The target was the phosphate transport system regulatory protein PhoU from Spirochaetia.

Target sequence: MIQKQLDELKEHVSLMARRAEAILDMALETLEKREETLFQKTVSMDRELNAMEIQMDEKCMRLLALQEPFALDFRYIFSAIKTTRDLERIGDESKTIARWSLRLPGGQVSEDLRELASKAREALKEAAQALVNSDLDAANKVLQLELEVDAIEEKILEVSTDISLALIVRAMERIGDLSTNIAENVIFSVKAQDIRHST

Starting nanobody, numbered sequentially along the chain: QVQLVESGGGLVQAGGSLRLSCAASGFIPDILFTGWYRQAPGKQRELVAAITRQGYIEYADFVKGRFTISRGNAKNTVYLQMNSLSVEDTAVYYCATLVFDEQTGGLVDYWGQGTQVTVSS

Nothing was tested at the bench, and all structures and effects on binding are a model's predictions.

## Round 1: F33M

The binder's Phe33, in CDR1, lay against target Phe188, Lys191, Ala192 and Ile195. With F33M, the model rated the design far less likely to bind than the start, which remained the reference. No reliable pose emerged, so the contacts offered no explanation, although a flexible methionine may fill this site less well than a rigid ring.

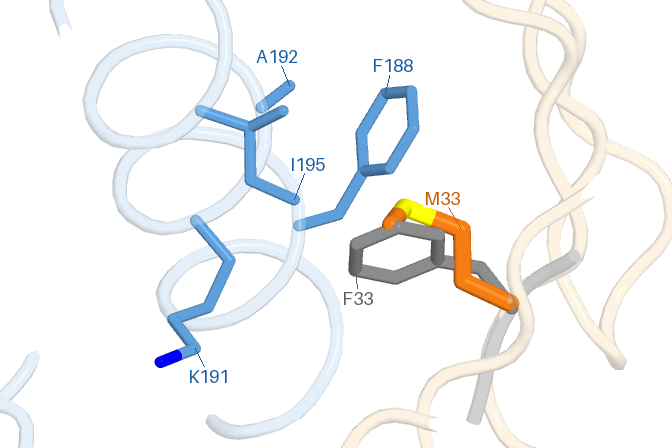
F33M beside target Phe188, Lys191, Ala192 and Ile195, with the old side chain gray, the new one orange and target residues blue. In every panel, a dashed line is a polar contact in that particular model; only those that persist from model to model count as bonds in the text.

## Round 2: R53G, E58I, G105K

Binder Arg53 and Glu58 formed salt bridges with target Glu184 and Arg75, respectively, and the backbone of binder Gly105 hydrogen-bonded to target Asn140 and Gln144. Together, R53G, E58I and G105K made predicted binding far less likely. The variant could not be placed with confidence. Loss of the charge pairs was a plausible cause, but no swap was isolated.

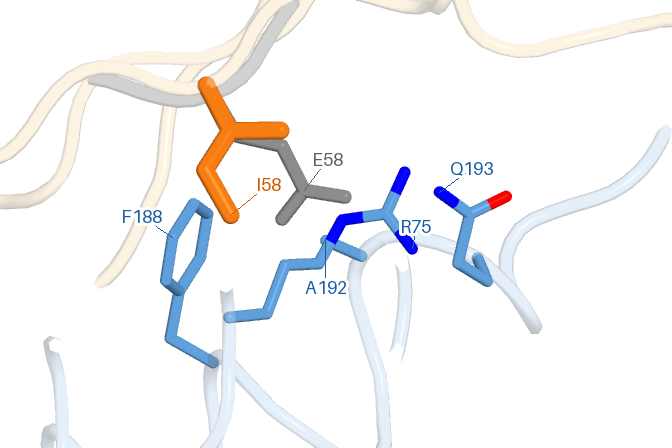
E58I, overlaid on the earlier pose, near target Arg75, Phe188, Ala192 and Gln193.

## Round 3: T52S, Y56W

In CDR2, T52S replaced a threonine resting on target Phe188, and Y56W a tyrosine that only grazed target Lys82. By the model, this design was far more likely to bind, and it became the reference. Ser52 kept the Phe188 contact, while Trp56 spread over target Phe78, Ser79, Lys82 and Phe188. Better coverage of this partly aromatic patch probably helped, though the serine may also have contributed.

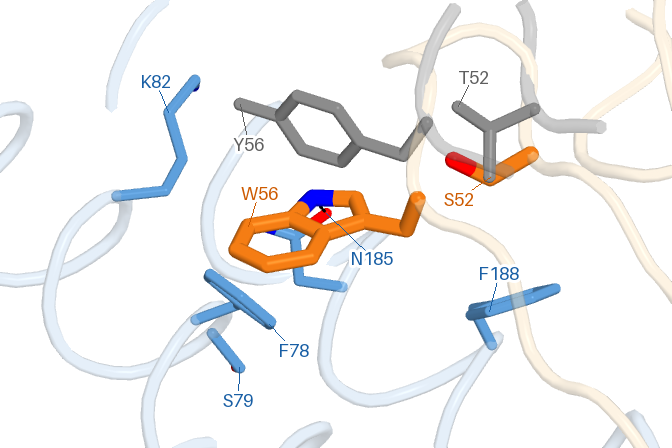
Y56W and T52S with target Phe78, Ser79, Lys82, Asn185 and Phe188.

## Round 4: F100V

F100V shortened a CDR3 side chain that covered target Leu143, Gln144 and Leu147. The variant was computed to be less likely to bind than the reference. Val100 only brushed Leu143 and Gln144, and binder Glu102 lost its contact with target Leu147. Valine was apparently too short to span this stretch of helix.

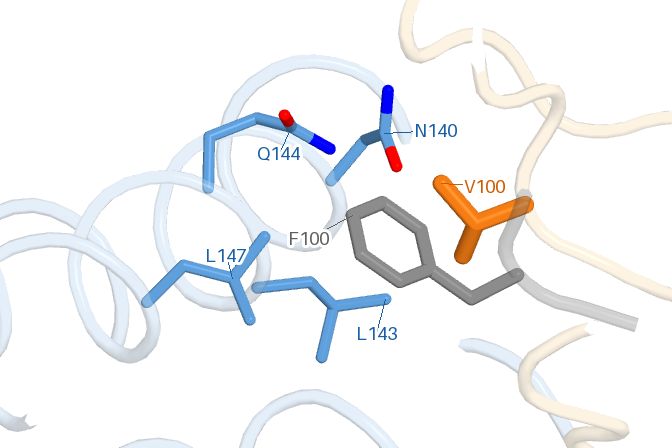
F100V facing target Asn140, Leu143, Gln144 and Leu147.

## Round 5: L32F, W56L, Y59W

Binder Leu32 sat against target Leu143, Glu184 and Ile187, Trp56 covered the patch around target Phe78, and Tyr59 skimmed target Arg75. The combination of L32F, W56L and Y59W was far less likely to bind, according to the model. The nanobody took a different pose, with Phe32 near target Cys60 and Met61, Leu56 on target Ile54, Asp57 and Glu58, and Trp59 without a stable partner. The bulkier residues may have fitted the original site poorly, but the move could not be traced to one swap.

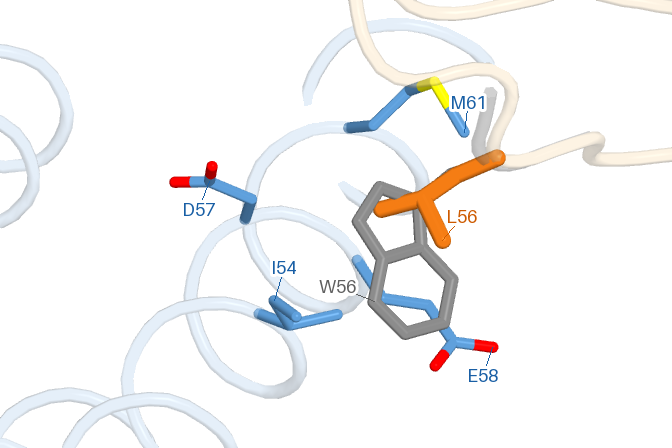
W56L, with the old binder overlaid on the new pose, near target Ile54, Asp57, Glu58 and Met61.

## Round 6: A50W, E58D

A50W enlarged an alanine touching target Phe188. E58D shortened a glutamate that, in the reference, lay on target Arg75 and Phe188 and hydrogen-bonded to Gln193. The predicted likelihood of binding fell sharply. Trp50 met target Phe188 and Ala192, Asp58 formed a salt bridge with Arg75 but gave up the other contacts, and binder Phe33 lost target Lys191. Crowding by the tryptophan and the shorter reach of aspartate were both possible causes.

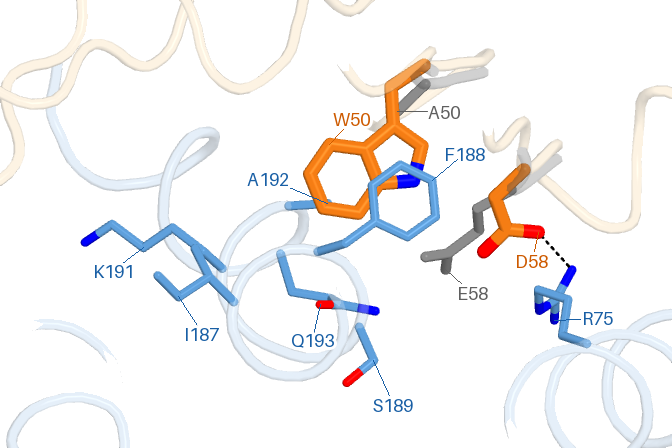
E58D and A50W among target residues including Arg75, Phe188, Lys191, Ala192 and Gln193.

## Round 7: F33M, G106H

F33M again removed the ring lying on target Phe188, Lys191, Ala192 and Ile195, now alongside G106H at a glycine in marginal contact with target Asn140. The model judged the pair far less likely to bind. Met33 and His106 had the same partners as their predecessors, but binder Leu32 lost target Ile187. Taken with round 1, this suggested that position 33 needed the shape of the ring, and that reaching the same neighbors was not enough.

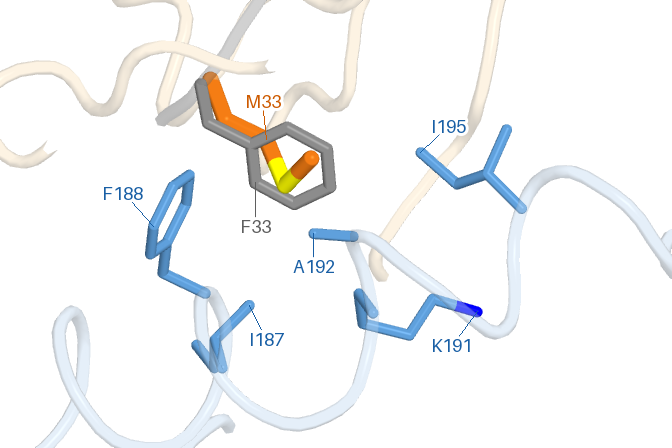
F33M with target Ile187, Phe188, Lys191, Ala192 and Ile195.

## Round 8: G105L

Gly105 in CDR3 engaged target Asn140 and Gln144 through backbone hydrogen bonds. G105L made the design more likely to bind in the model and was carried into the reference. Leu105 preserved those bonds and laid its side chain against Gln144. The added packing, or a less flexible loop, could have accounted for the gain.

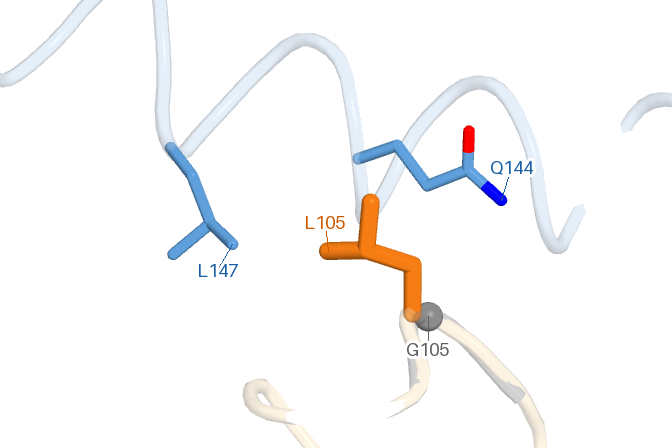
G105L next to target Gln144 and Leu147.

## Round 9: L32I, Q54G, L98D

Binder Leu32 contacted target Leu143, Glu184 and Ile187, Gln54 hydrogen-bonded to target Lys82, Glu184 and the Asn181 backbone, and Leu98 rested on target Lys191 and Ile195. After L32I, Q54G and L98D, binding was predicted to be much less likely. Ile32 lost Leu143, Gly54 held no lasting contact, and Asp98 gained a salt bridge to Lys191 while losing Ile195. The new charge pair seemingly could not offset the lost packing and hydrogen bonds.

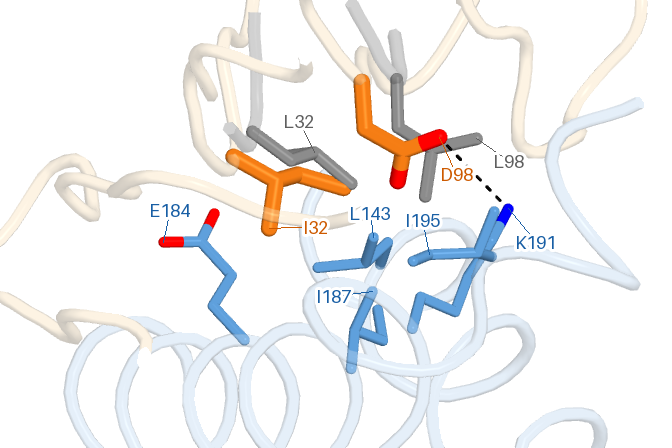
L32I and L98D with target Leu143, Glu184, Ile187, Lys191 and Ile195.

## Round 10: I51V, L105S

I51V trimmed a CDR2 residue that scarcely reached target Phe188, and L105S replaced the leucine lying on target Gln144. This variant came out less likely to bind in the model. Val51 and Ser105 kept the same partners, including the backbone hydrogen bonds, so the contacts did not explain the decline.

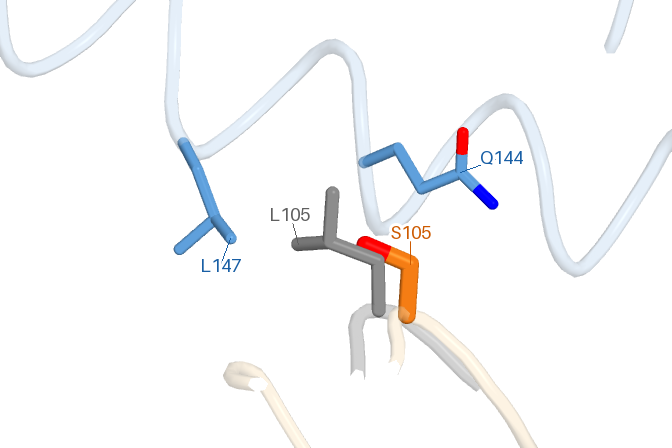
L105S beside target Gln144 and Leu147.

## Round 11: F33Y, L98Y, L107H

Binder Phe33 and Leu98 shared target Lys191 and Ile195, while Leu107 touched target Ile187. F33Y, L98Y and L107H together left the design far less likely to bind, by the model. Neither tyrosine contacted Ile195, and Tyr98 and His107 hydrogen-bonded to target Asn140. Binder Asp109 gained a salt bridge to Lys191, but Leu32 lost target Glu184 and Ile187, and binder Tyr37 lost its bond to the backbone of target Ala192. The more polar side chains appeared to disturb a closely fitted hydrophobic cluster.

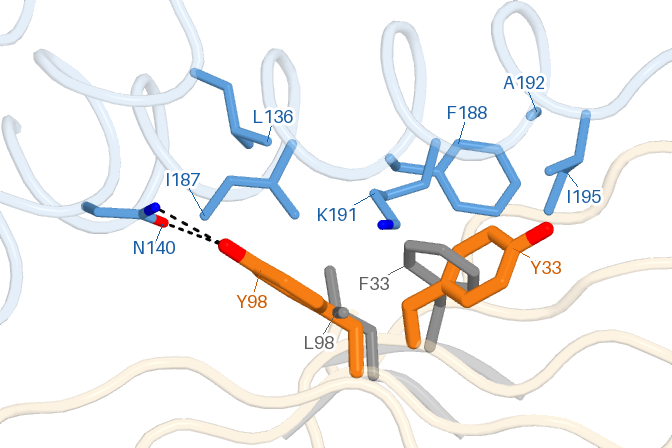
F33Y and L98Y among target residues including Asn140, Ile187, Phe188, Lys191 and Ile195.

## Round 12: F100K

F100K put a charged side chain in place of the ring on target Leu143, Gln144 and Leu147. Modelled binding became far less likely. Lys100 retained only Leu143 and binder Glu102 again lost Leu147, although binder Lys64 picked up target Phe70. As with valine, the result suggested that this leucine-rich surface favored a large nonpolar partner.

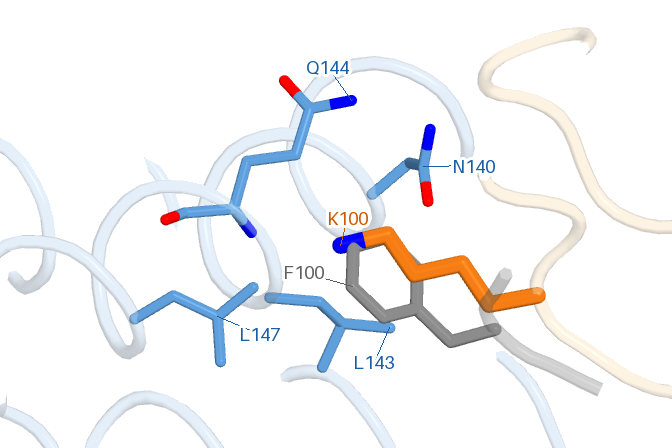
F100K opposite target Asn140, Leu143, Gln144 and Leu147.

## Round 13: I51D

Binder Ile51 made only glancing contact with target Phe188. The model found I51D less likely to bind than the reference. Asp51 stayed just as peripheral, while binder Gln54 shifted its hydrogen bond from the backbone of target Asn181 to the side chain and settled against Glu184. These small changes explained little. The charge may instead have unsettled the packing that supports CDR2.

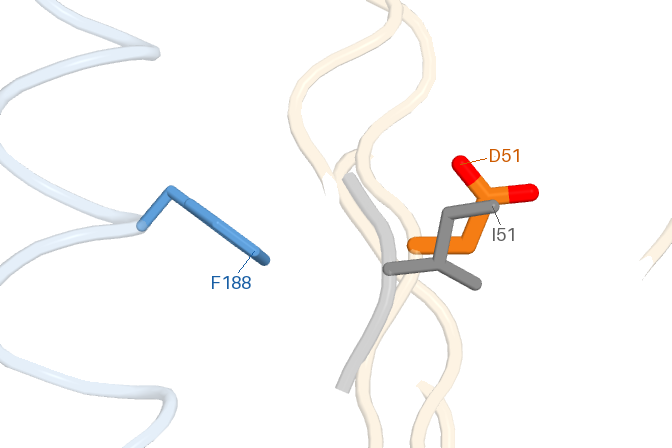
I51D near target Phe188.

## Round 14: A50Y, F100L

A50Y replaced the alanine next to target Phe188, and F100L the ring across target Leu143, Gln144 and Leu147. The resulting design was predicted to be far less likely to bind. It had no dependable pose from which to read contacts. Excess bulk at binder position 50, reduced coverage at position 100, or both may have been responsible.

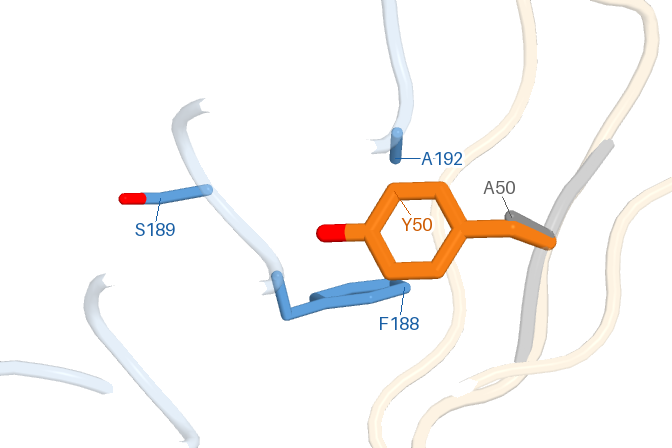
A50Y, overlaid on the earlier pose, with target Phe188, Ser189 and Ala192.

## Round 15: A50W

A50W was now made alone, at the alanine whose methyl group met target Phe188. By itself it made binding far less likely in the model. Trp50 contacted target Phe188 and Lys191, while binder Phe33 left target Ala192 and Ile195 for Ile187, which binder Leu32 no longer touched. The large ring probably displaced its neighbors, consistent with the results for bulky residues here in rounds 6 and 14.

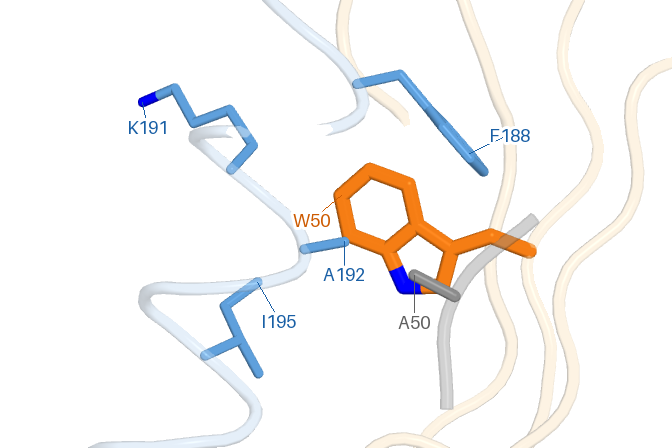
A50W with target Phe188, Lys191, Ala192 and Ile195.

## Round 16: L32N, Q54H, G106D

L32N replaced the leucine on target Leu143, Glu184 and Ile187, Q54H the glutamine bonded to target Lys82, Asn181 and Glu184, and G106D the glycine bordering target Asn140. The computed likelihood of binding dropped steeply. Asn32 bonded to the Glu184 backbone and kept Ile187 but lost Leu143, His54 bonded only to Glu184, and Asp106 remained marginal. As in round 9, reduced packing at position 32 coincided with a thinner polar network at 54, and either could have mattered.

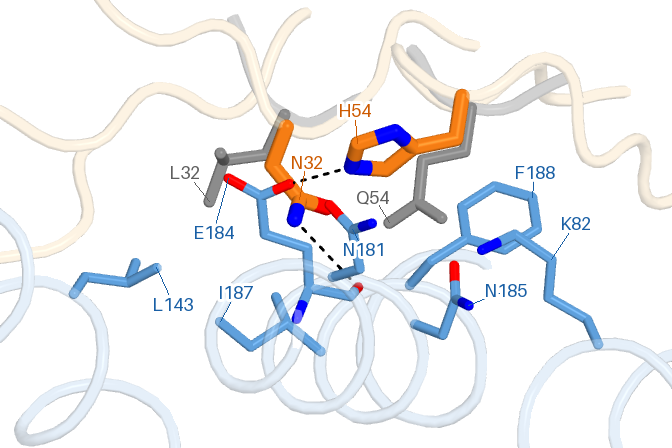
Q54H and L32N among target residues including Lys82, Leu143, Asn181, Glu184 and Ile187.

## Round 17: D30K, W56L, E102P

Binder Asp30 had no consistent target contact, Trp56 covered target Phe78, Ser79, Lys82 and Phe188, and Glu102 leaned on target Leu147. With D30K, W56L and E102P, the model rated the design more likely to bind, and all three swaps entered the reference. Lys30 formed salt bridges with target Glu146 and Glu184, Leu56 kept the tryptophan's partners and added target Asn185, and Pro102 stayed on Leu147. Charge pairing, a closer fit or a stiffer CDR3 could each have helped. The result also suggested that W56L alone did not explain round 5.

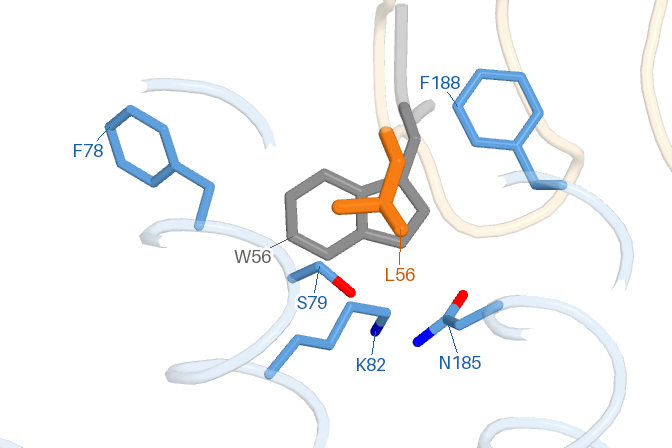
W56L against target Phe78, Ser79, Lys82, Asn185 and Phe188.

## Round 18: K30Q

K30Q removed the binder charge paired with target Glu146 and Glu184. By the model, the variant was about as likely to bind as the reference, which was retained. Gln30 made no persistent target contact, so the salt bridges appeared to contribute little. The previous gain may instead have come from removing Asp30 near acidic target residues, or from Leu56 or Pro102.

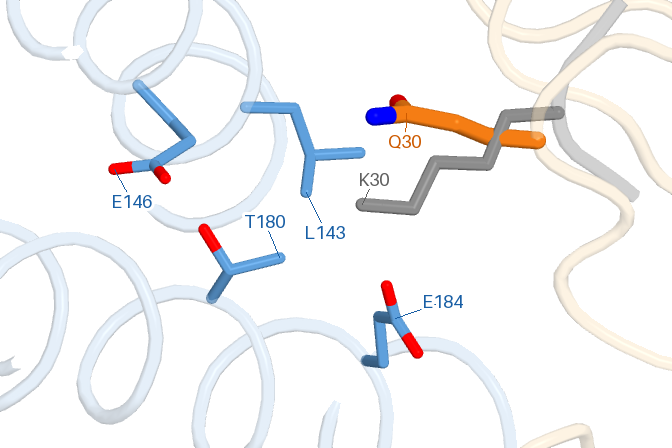
K30Q near target Leu143, Glu146, Thr180 and Glu184.

## The final design and what the target favored

The round 17 design ranked best in the series. It carried D30K, T52S, Y56L, E102P and G105L, had a confidently modelled interface, and was predicted to be far more likely to bind than the start.

Final sequence: QVQLVESGGGLVQAGGSLRLSCAASGFIPKILFTGWYRQAPGKQRELVAAISRQGLIEYADFVKGRFTISRGNAKNTVYLQMNSLSVEDTAVYYCATLVFDPQTLGLVDYWGQGTQVTVSS

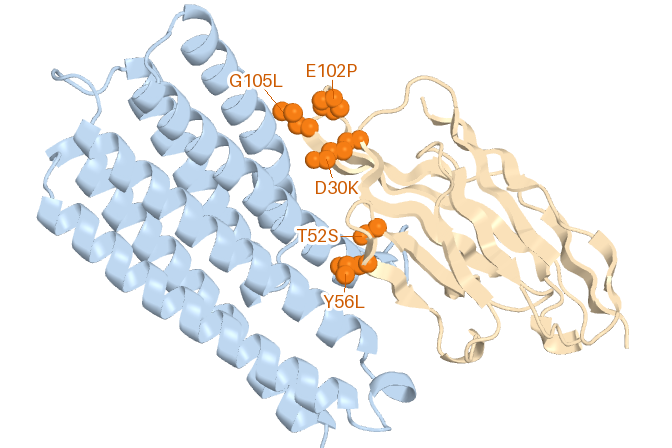
The final complex, with the target pale blue, the binder pale orange and side chains that differ from the start as orange spheres.

The predictions favored close, largely nonpolar packing around target Phe188 and along Ile187, Lys191, Ala192 and Ile195. On the binder, this meant phenylalanine at 33 and a small residue at 50, with leucines at 32, 98 and 107 supported only by combined swaps. Leucine or tryptophan at 56 covered the adjoining patch around target Phe78. Along the target helix bearing Leu143, Gln144 and Leu147, the model preferred phenylalanine at binder position 100 and leucine at 105. Binder Arg53 and Gln54 supplied polar partners for target Glu184, and binder Glu58 lay against target Arg75, though none was varied alone.

The predictions disfavored bulky rings at binder position 50, methionine at 33, a small or charged residue at 100, and aspartate at 51. Designs that put more polar residues at 32, 98 or 107 also fared poorly, and a new salt bridge or hydrogen bond was no reliable sign of better predicted binding.